Scientist: This site on a rosid C2 domain-containing protein is mostly loops, mixing charged and polar side chains with a tryptophan. How does a binder compete with water for such a surface?

The target is: MASRYELQVRVASARRLKNVNWRHGPNRPYAVVWVDPNNKCSTRVDEDGDTQANWDQTLIIPLPPEPLQDLTLFIDVVHAASEHEDTNPFIGSARLSLLDVGIGECATHAFTLKRSSGRPQGKVEVSATVREPAYRTQGGYCTPPYGVPPPQQPQTASNGEEVLFKLI

The starting 79-residue minibinder is: PKFRVFEENGEYYLEVIINGKPKYIRLLEPETGFSAKDYLDMAESLGPGQTIPLDVDENASDEEMLQAFIKIMREYLKQ

Predicted structure:
């Protein structure tokens, strides 16, 4: 298809997050968002967040050509675990059907996050807008996040400006 | 000693490793006050293959091990 919709997602905040890092210290939360699982985008890490986070970051997600009613935005909230933290960093997930967003409309939602167990805990606040681009241009805000390195090798913090896409 | 929680055939178990030997205590809701979802949440939070210290000595009874585990579960679920 020559033109496709794009999704603007403002990932504003989260609250009442499970501290998944409870044996080591506070959470350092960030959010990962996607429609196509091969094209995930994320926010920066809120280094001071713990059980809440304030990102106020807009991400642009190119949409695949499927009808909006068949598309879902996935949102994961994740702790940026260091190499010395032996915890599962997943905090919770939420989903938003793009049918509920509407073209050209801004939809703001506070979603209840679900833990892997299915337990509801925490909320994430997002604002989403579906737009038609005039041309197929590179979207501006889907930057790679700070990654939590898997514990195969120690990572150096000072040269860690390169964002790692591995989630643990 | 270190512990982990695992599921087998719909039942949840506390495994405690003492001097390299495993000991198993079945986790039942009337005894612990926790549900299957609580045990699953704790087990998922630890990550694959992870165990954590249990504050008991090597001669602890099953009841002492269970009470130490309950204390950890309460701290975990407080978040």
């Amino acid at each position: 298809m020559a033109s496709r919709y794009e999704l603007q997602v403002r990932v504003a905040s989260a609250r009442r997050l499970k501290n998944v890092n409870w044996r080591h210290g506070p959470n350092r939360p960030y959010a990962v968002v996607w429609v196509d699982p091969n094209n995930k985008c994320s926010t920066r890490v809120d280094e001071d967040g713990d059980t809440q986070a304030n990102w106020d970051q807009t991400l642009i997600i190119p949409l695949p050509p499927e009808p909006l009613q068949d598309l879902t935005l996935f949102i994961d909230v994740v702790h940026a675990a260091s190499e010395h933290e032996d915890t599962n960093p997943f905090i919770g997930s939420a989903r938003l059907s793009l049918l509920d967003v509407g073209i050209g409309e801004c939809a703001t939602h506070a979603f209840t996050l679900k833990r892997s167990s299915g337990r509801p805990q925490g909320k994430v606040e997002v604002s989403a807008t579906v737009r038609e681009p005039a041309y197929r241009t590179q979207g501006g805000y889907c930057t790679p996040p700070y990654g939590v390195p898997p514990p195969q090798q120690p990572q150096t913090a000072s040269n860690g400006e390169e964002v790692l896409f591995k989630l643990i | 000693p270190k512990f982990r929680v695992f599921e087998e055939n719909g039942e949840y178990y506390l495994e405690v490793i003492i001097n390299g030997k495993p000991k198993y205590i079945r986790l039942l809701e009337p005894e612990t006050g926790f549900s299957a979802k609580d045990y699953l949440d704790m087990a998922e939070s630890l990550g694959p293959g992870q165990t954590i210290p249990l504050d008991v000595d090597e001669n602890a009874s099953d009841e002492e091990m269970l009470q130490a585990f309950i204390k950890i579960m309460r701290e975990y679920l407080k978040q």

Colleague: It has to replace the interactions that water provides. All structures and binding effects here are computed estimates, untested by experiment.

Scientist: Is the Q67A mutant worse at binding than the starting design?

Colleague: No, it is predicted to be about equivalent. Neither glutamine nor alanine at this helix 2 position keeps contact with the target. The edit is not kept.

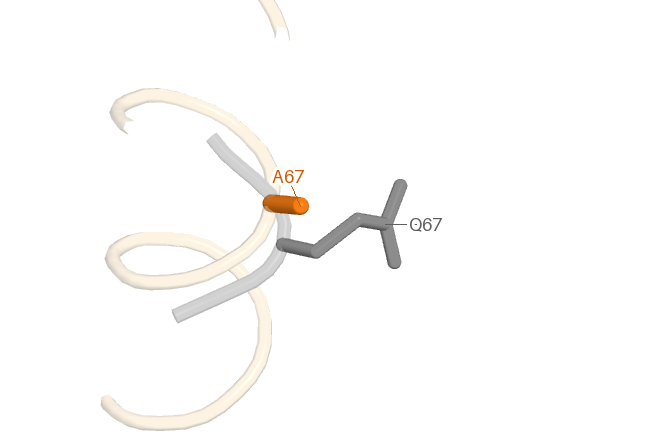
Q67A, with no target residue near enough to draw; close-ups show old side chains in gray, new ones in orange and target residues in blue. Each close-up shows one of several predicted models, with close polar atoms joined by dashes; only those that persist from model to model count as bonds in the text.

Scientist: What's the verdict on K37P+D41S?

Colleague: Unfavourable, with weaker predicted binding, so both edits are dropped. In helix 1, K37 rests against target R119, while D41 forms a salt bridge with target R115 and a hydrogen bond to S117. The mutant cannot be placed reliably. Serine removes a charge and proline may disturb the helix, but their effects aren't separated.

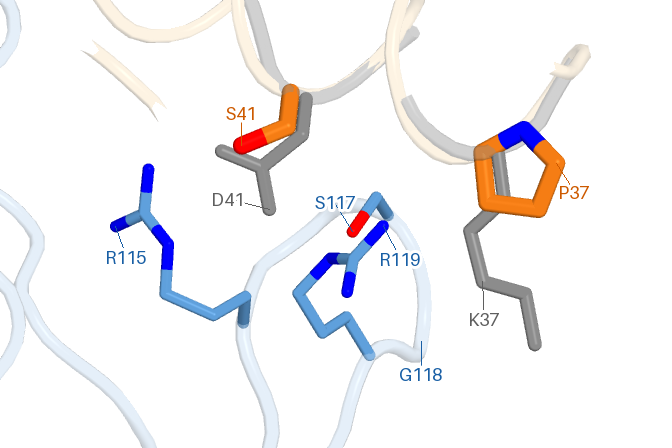
K37P+D41S laid onto the earlier pose, beside target R115, S117 and R119.

Scientist: Does binding get worse or better with D41A alone?

Colleague: Far worse, the prediction says, and no dependable pose emerges. Alanine's methyl group can neither pair with target R115 nor hydrogen-bond to S117, which suggests the aspartate is an anchor. D41 stays.

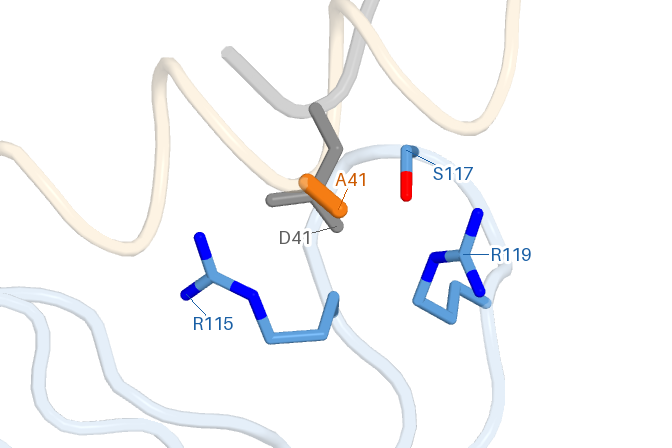
D41A laid onto the earlier pose, beside target R115, S117 and R119.

Scientist: Does G47P make it bind better?

Colleague: No, modelled binding stays about the same. This loop glycine grazes target N88, whereas proline lies against target D86 and T87. Binder D41 gains a backbone hydrogen bond to target R115, but binder K37 loses contact with target R119. The changes may cancel, and glycine remains.

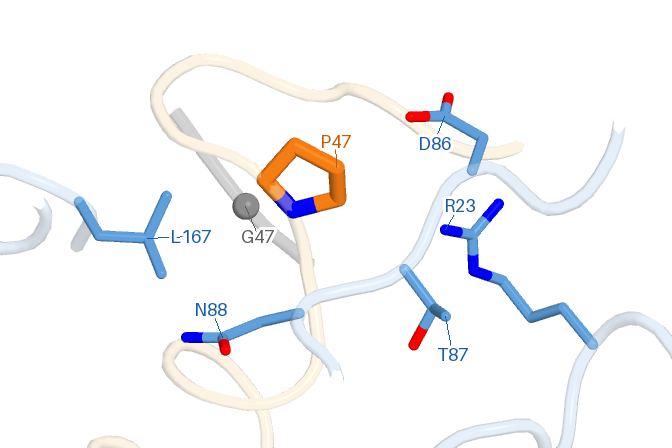
G47P near target D86, T87 and N88, with the old binder laid onto the new pose.

Scientist: Is D38N+L46Q+I52E likely to harm binding?

Colleague: Yes, it is expected to be very harmful, and it is discarded. In helix 1, D38 pairs with target R119 and L46 leans on target R23; the binder's loop residue I52 meets target W22 and R23. The mutant's placement is uncertain. Losing a charge or making two hydrophobic side chains polar could each contribute.

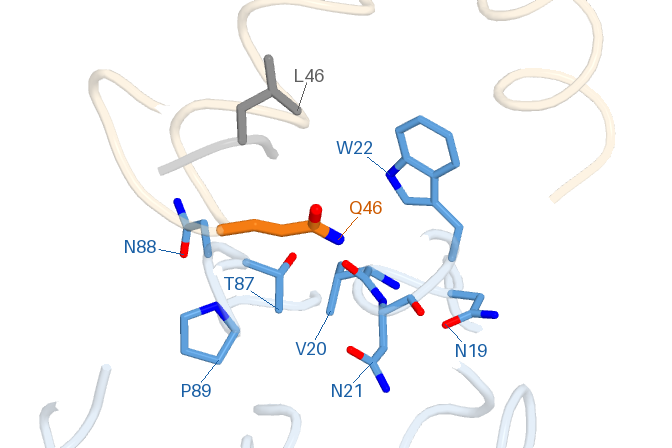
L46Q laid onto the earlier pose, near target W22, T87 and N88.

Scientist: Is D41Q+G47H worse than the best design so far?

Colleague: Yes, far worse by prediction, with no reliable pose, so the starting design stands. Glutamine can hydrogen-bond, but lacks the charge to pair with target R115. That fits the serine and alanine results at binder position 41, though the loop histidine may share the blame.

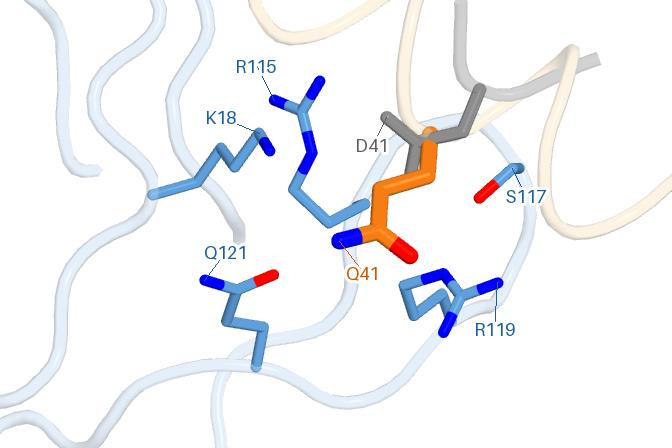
D41Q laid onto the earlier pose, beside target R115, S117 and R119.

Scientist: What's the verdict on Q79N?

Colleague: Favourable: predicted binding improves, making this the best design so far. The binder's terminal glutamine touches target K18 and N19 and has a backbone hydrogen bond with Q121. Asparagine keeps that bond and the N19 packing, adding backbone hydrogen bonds with K18 and N19. Being a carbon shorter may let the chain end settle closer.

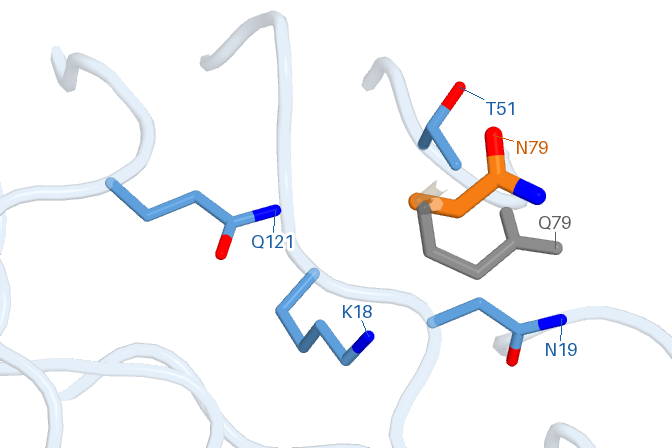
Q79N with target K18, N19, T51 and Q121.

Scientist: Can you tell me whether N79W makes binding worse or better?

Colleague: Worse, as modelled. Asparagine's bonds with target K18, N19 and Q121 disappear, and tryptophan finds no lasting contact. Its bulky ring probably suits this polar spot poorly. N79 stays.

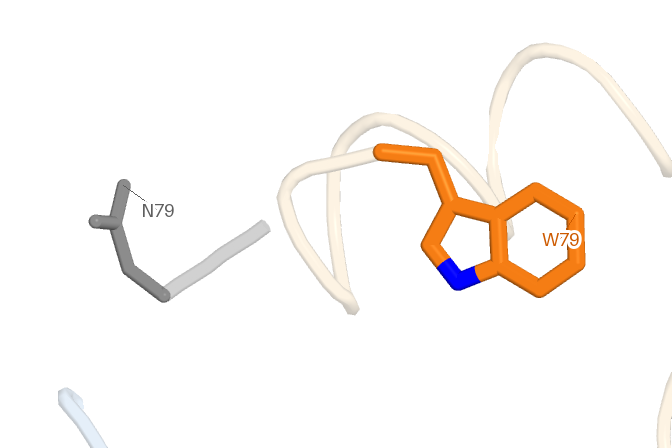
N79W, with the old binder laid onto the new pose and no target residue near enough to draw.

Scientist: Does M42F improve binding?

Colleague: Yes, predicted binding goes up, and the edit is carried forward. Both side chains reach from helix 1 to target W22, so the contacts alone don't explain the gain. A rigid aromatic ring may fit against tryptophan better than flexible methionine does.

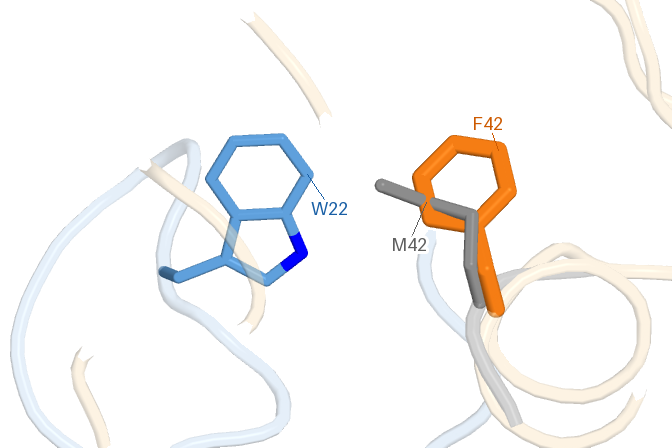
M42F with target W22.

Scientist: Is L46I+Y76L likely to be harmful?

Colleague: Yes, the predicted loss is large and the pose uncertain, so neither edit is kept. Binder L46 now only brushes target R23 and N88. Y76, in helix 2, lies against target K18 and W22, hydrogen-bonds to R115 and has a backbone bond with K18. Leucine lacks its ring and hydroxyl, making Y76L the likelier cause, though it isn't isolated.

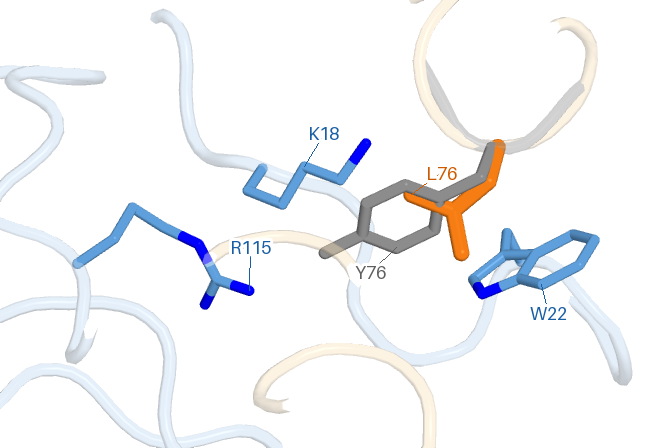
Y76L laid onto the earlier pose, beside target K18, W22 and R115.

Scientist: Is F42I+L77K worse than the best design so far?

Colleague: Yes, it is computed to be far worse and is set aside. Isoleucine still touches target W22, but without an aromatic face. In helix 2, L77 skims target K18 and R119, whereas lysine puts positive charge near R119. Poorer packing, repulsion or both may outweigh binder L46's renewed contact with target R23.

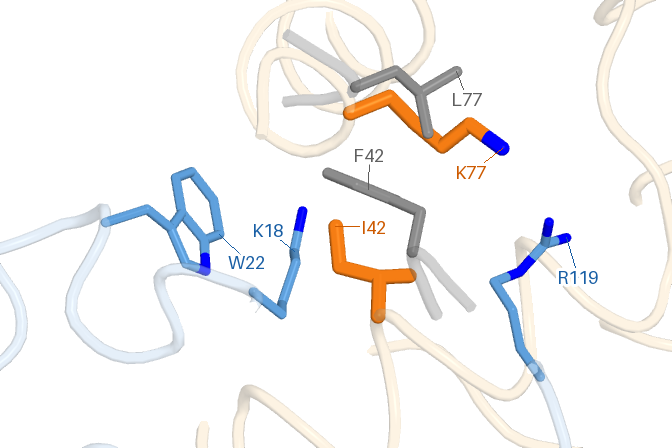
F42I+L77K with target K18, W22 and R119.

Scientist: And the verdict on P30S+K37E?

Colleague: Favourable, with stronger predicted binding, and both edits are kept. Binder loop position 30 has no stable target contact before or after. At 37, glutamate preserves lysine's packing against target R119 and adds a salt bridge. That charge reversal is the plausible explanation, although serine could help indirectly.

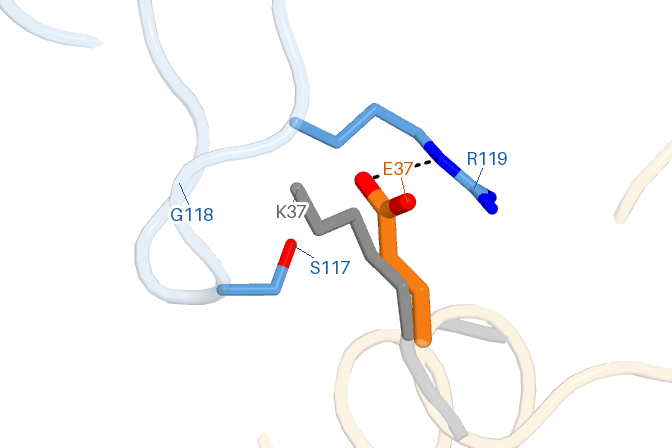
K37E with target S117, G118 and R119.

Scientist: Does binding get worse or better with I52R?

Colleague: Much worse, by prediction, so I52 stays. Arginine loses isoleucine's contact with target W22 and, while still touching target R23, brings like charges together. A new salt bridge to target D86, and packing between binder E44 and target S117, apparently cannot compensate.

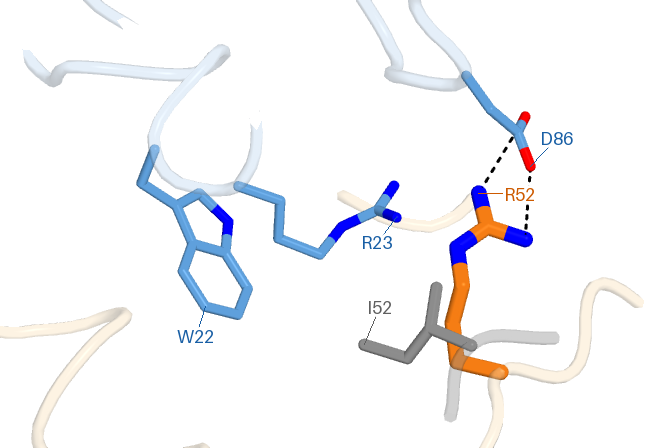
I52R with target W22, R23 and D86.

Scientist: Does S45H+Q50H+I72V make it bind better?

Colleague: Yes, modelled binding goes up, and all three edits are adopted. In helix 1, S45 bonds backbone to backbone with target N88. Histidine retains a backbone bond there, nestles against target V20 and N88, and hydrogen-bonds to W22. In the binder's loop, H50 turns a glancing contact with target D86 into a hydrogen bond. V72, in helix 2, touches target W22 as isoleucine does. Meanwhile, packing on target S117 passes from binder D41 to E44, which loses its backbone bond to target N88. The histidines' polar rings may drive the gain, but no edit is tested alone.

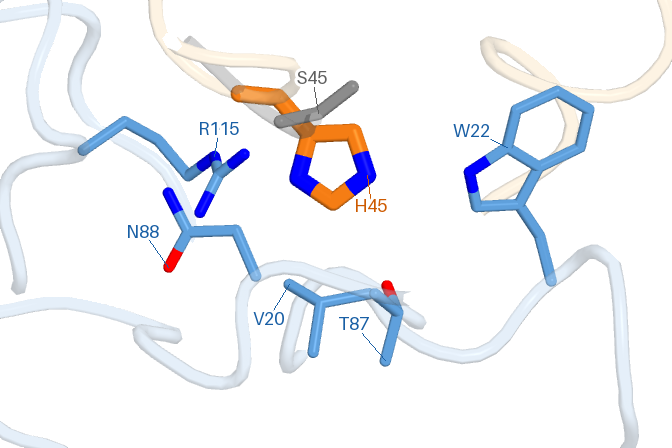
S45H with target V20, W22 and N88.

Scientist: Is P53M likely to hurt binding?

Colleague: Yes, it is predicted to be harmful, and P53 stays. This loop proline only grazes target R23; methionine holds no contact, and the pose shifts. Proline's rigidity may help position neighbouring binder I52.

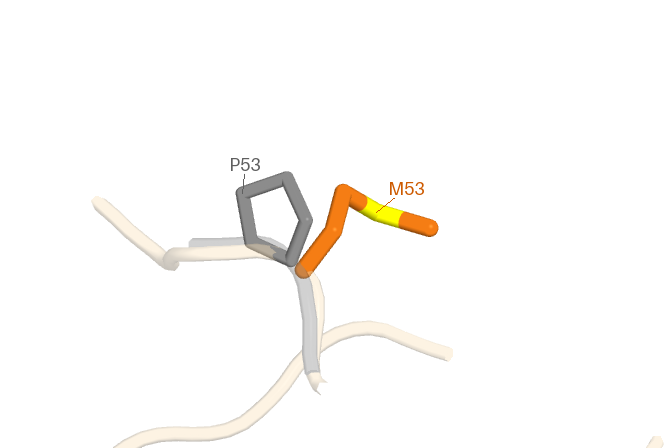
P53M, with the old binder laid onto the new pose and no target residue near enough to draw.

Scientist: Which design comes out best overall?

Colleague: The one carrying P30S+K37E+M42F+S45H+Q50H+I72V+Q79N, predicted to bind far better than the start, with a confidently modelled interface.

Its sequence is: PKFRVFEENGEYYLEVIINGKPKYIRLLESETGFSAEDYLDFAEHLGPGHTIPLDVDENASDEEMLQAFIKVMREYLKN

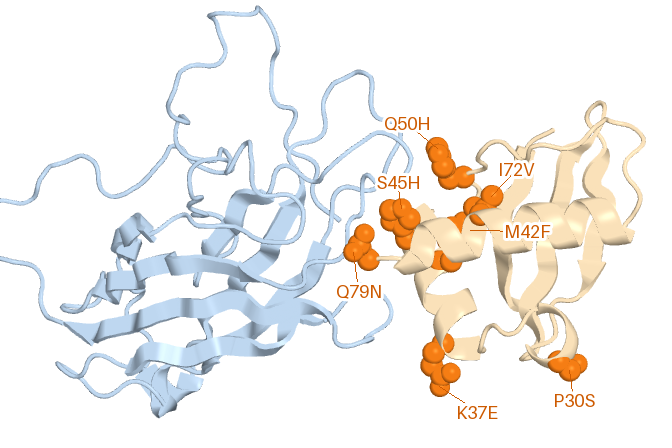
The final complex, with the target pale blue, the binder pale orange and side chains that differ from the start as orange spheres.

Scientist: So what does this target want from a binder?

Colleague: The predictions favour acidic side chains on helix 1 facing the target's arginines. In the final model, binder D41 pairs with target R115 and R119, and binder D38 with R119, while binder E37 touches R119 without its earlier salt bridge.

Around target W22, they favour aromatic and hydrophobic packing from binder F42, I52, V72 and Y76, with the tyrosine also bonding to target R115. Polar contacts complete the interface: binder H45 with target W22 and N88, binder H50 with target D86, and compact binder N79 with target K18.

They argue against removing the charge at binder position 41, or putting arginine at 52, methionine at 53 or tryptophan at 79. Less certainly, because those edits come paired with others, they discourage losing the rings at 42 and 76 or placing lysine at 77.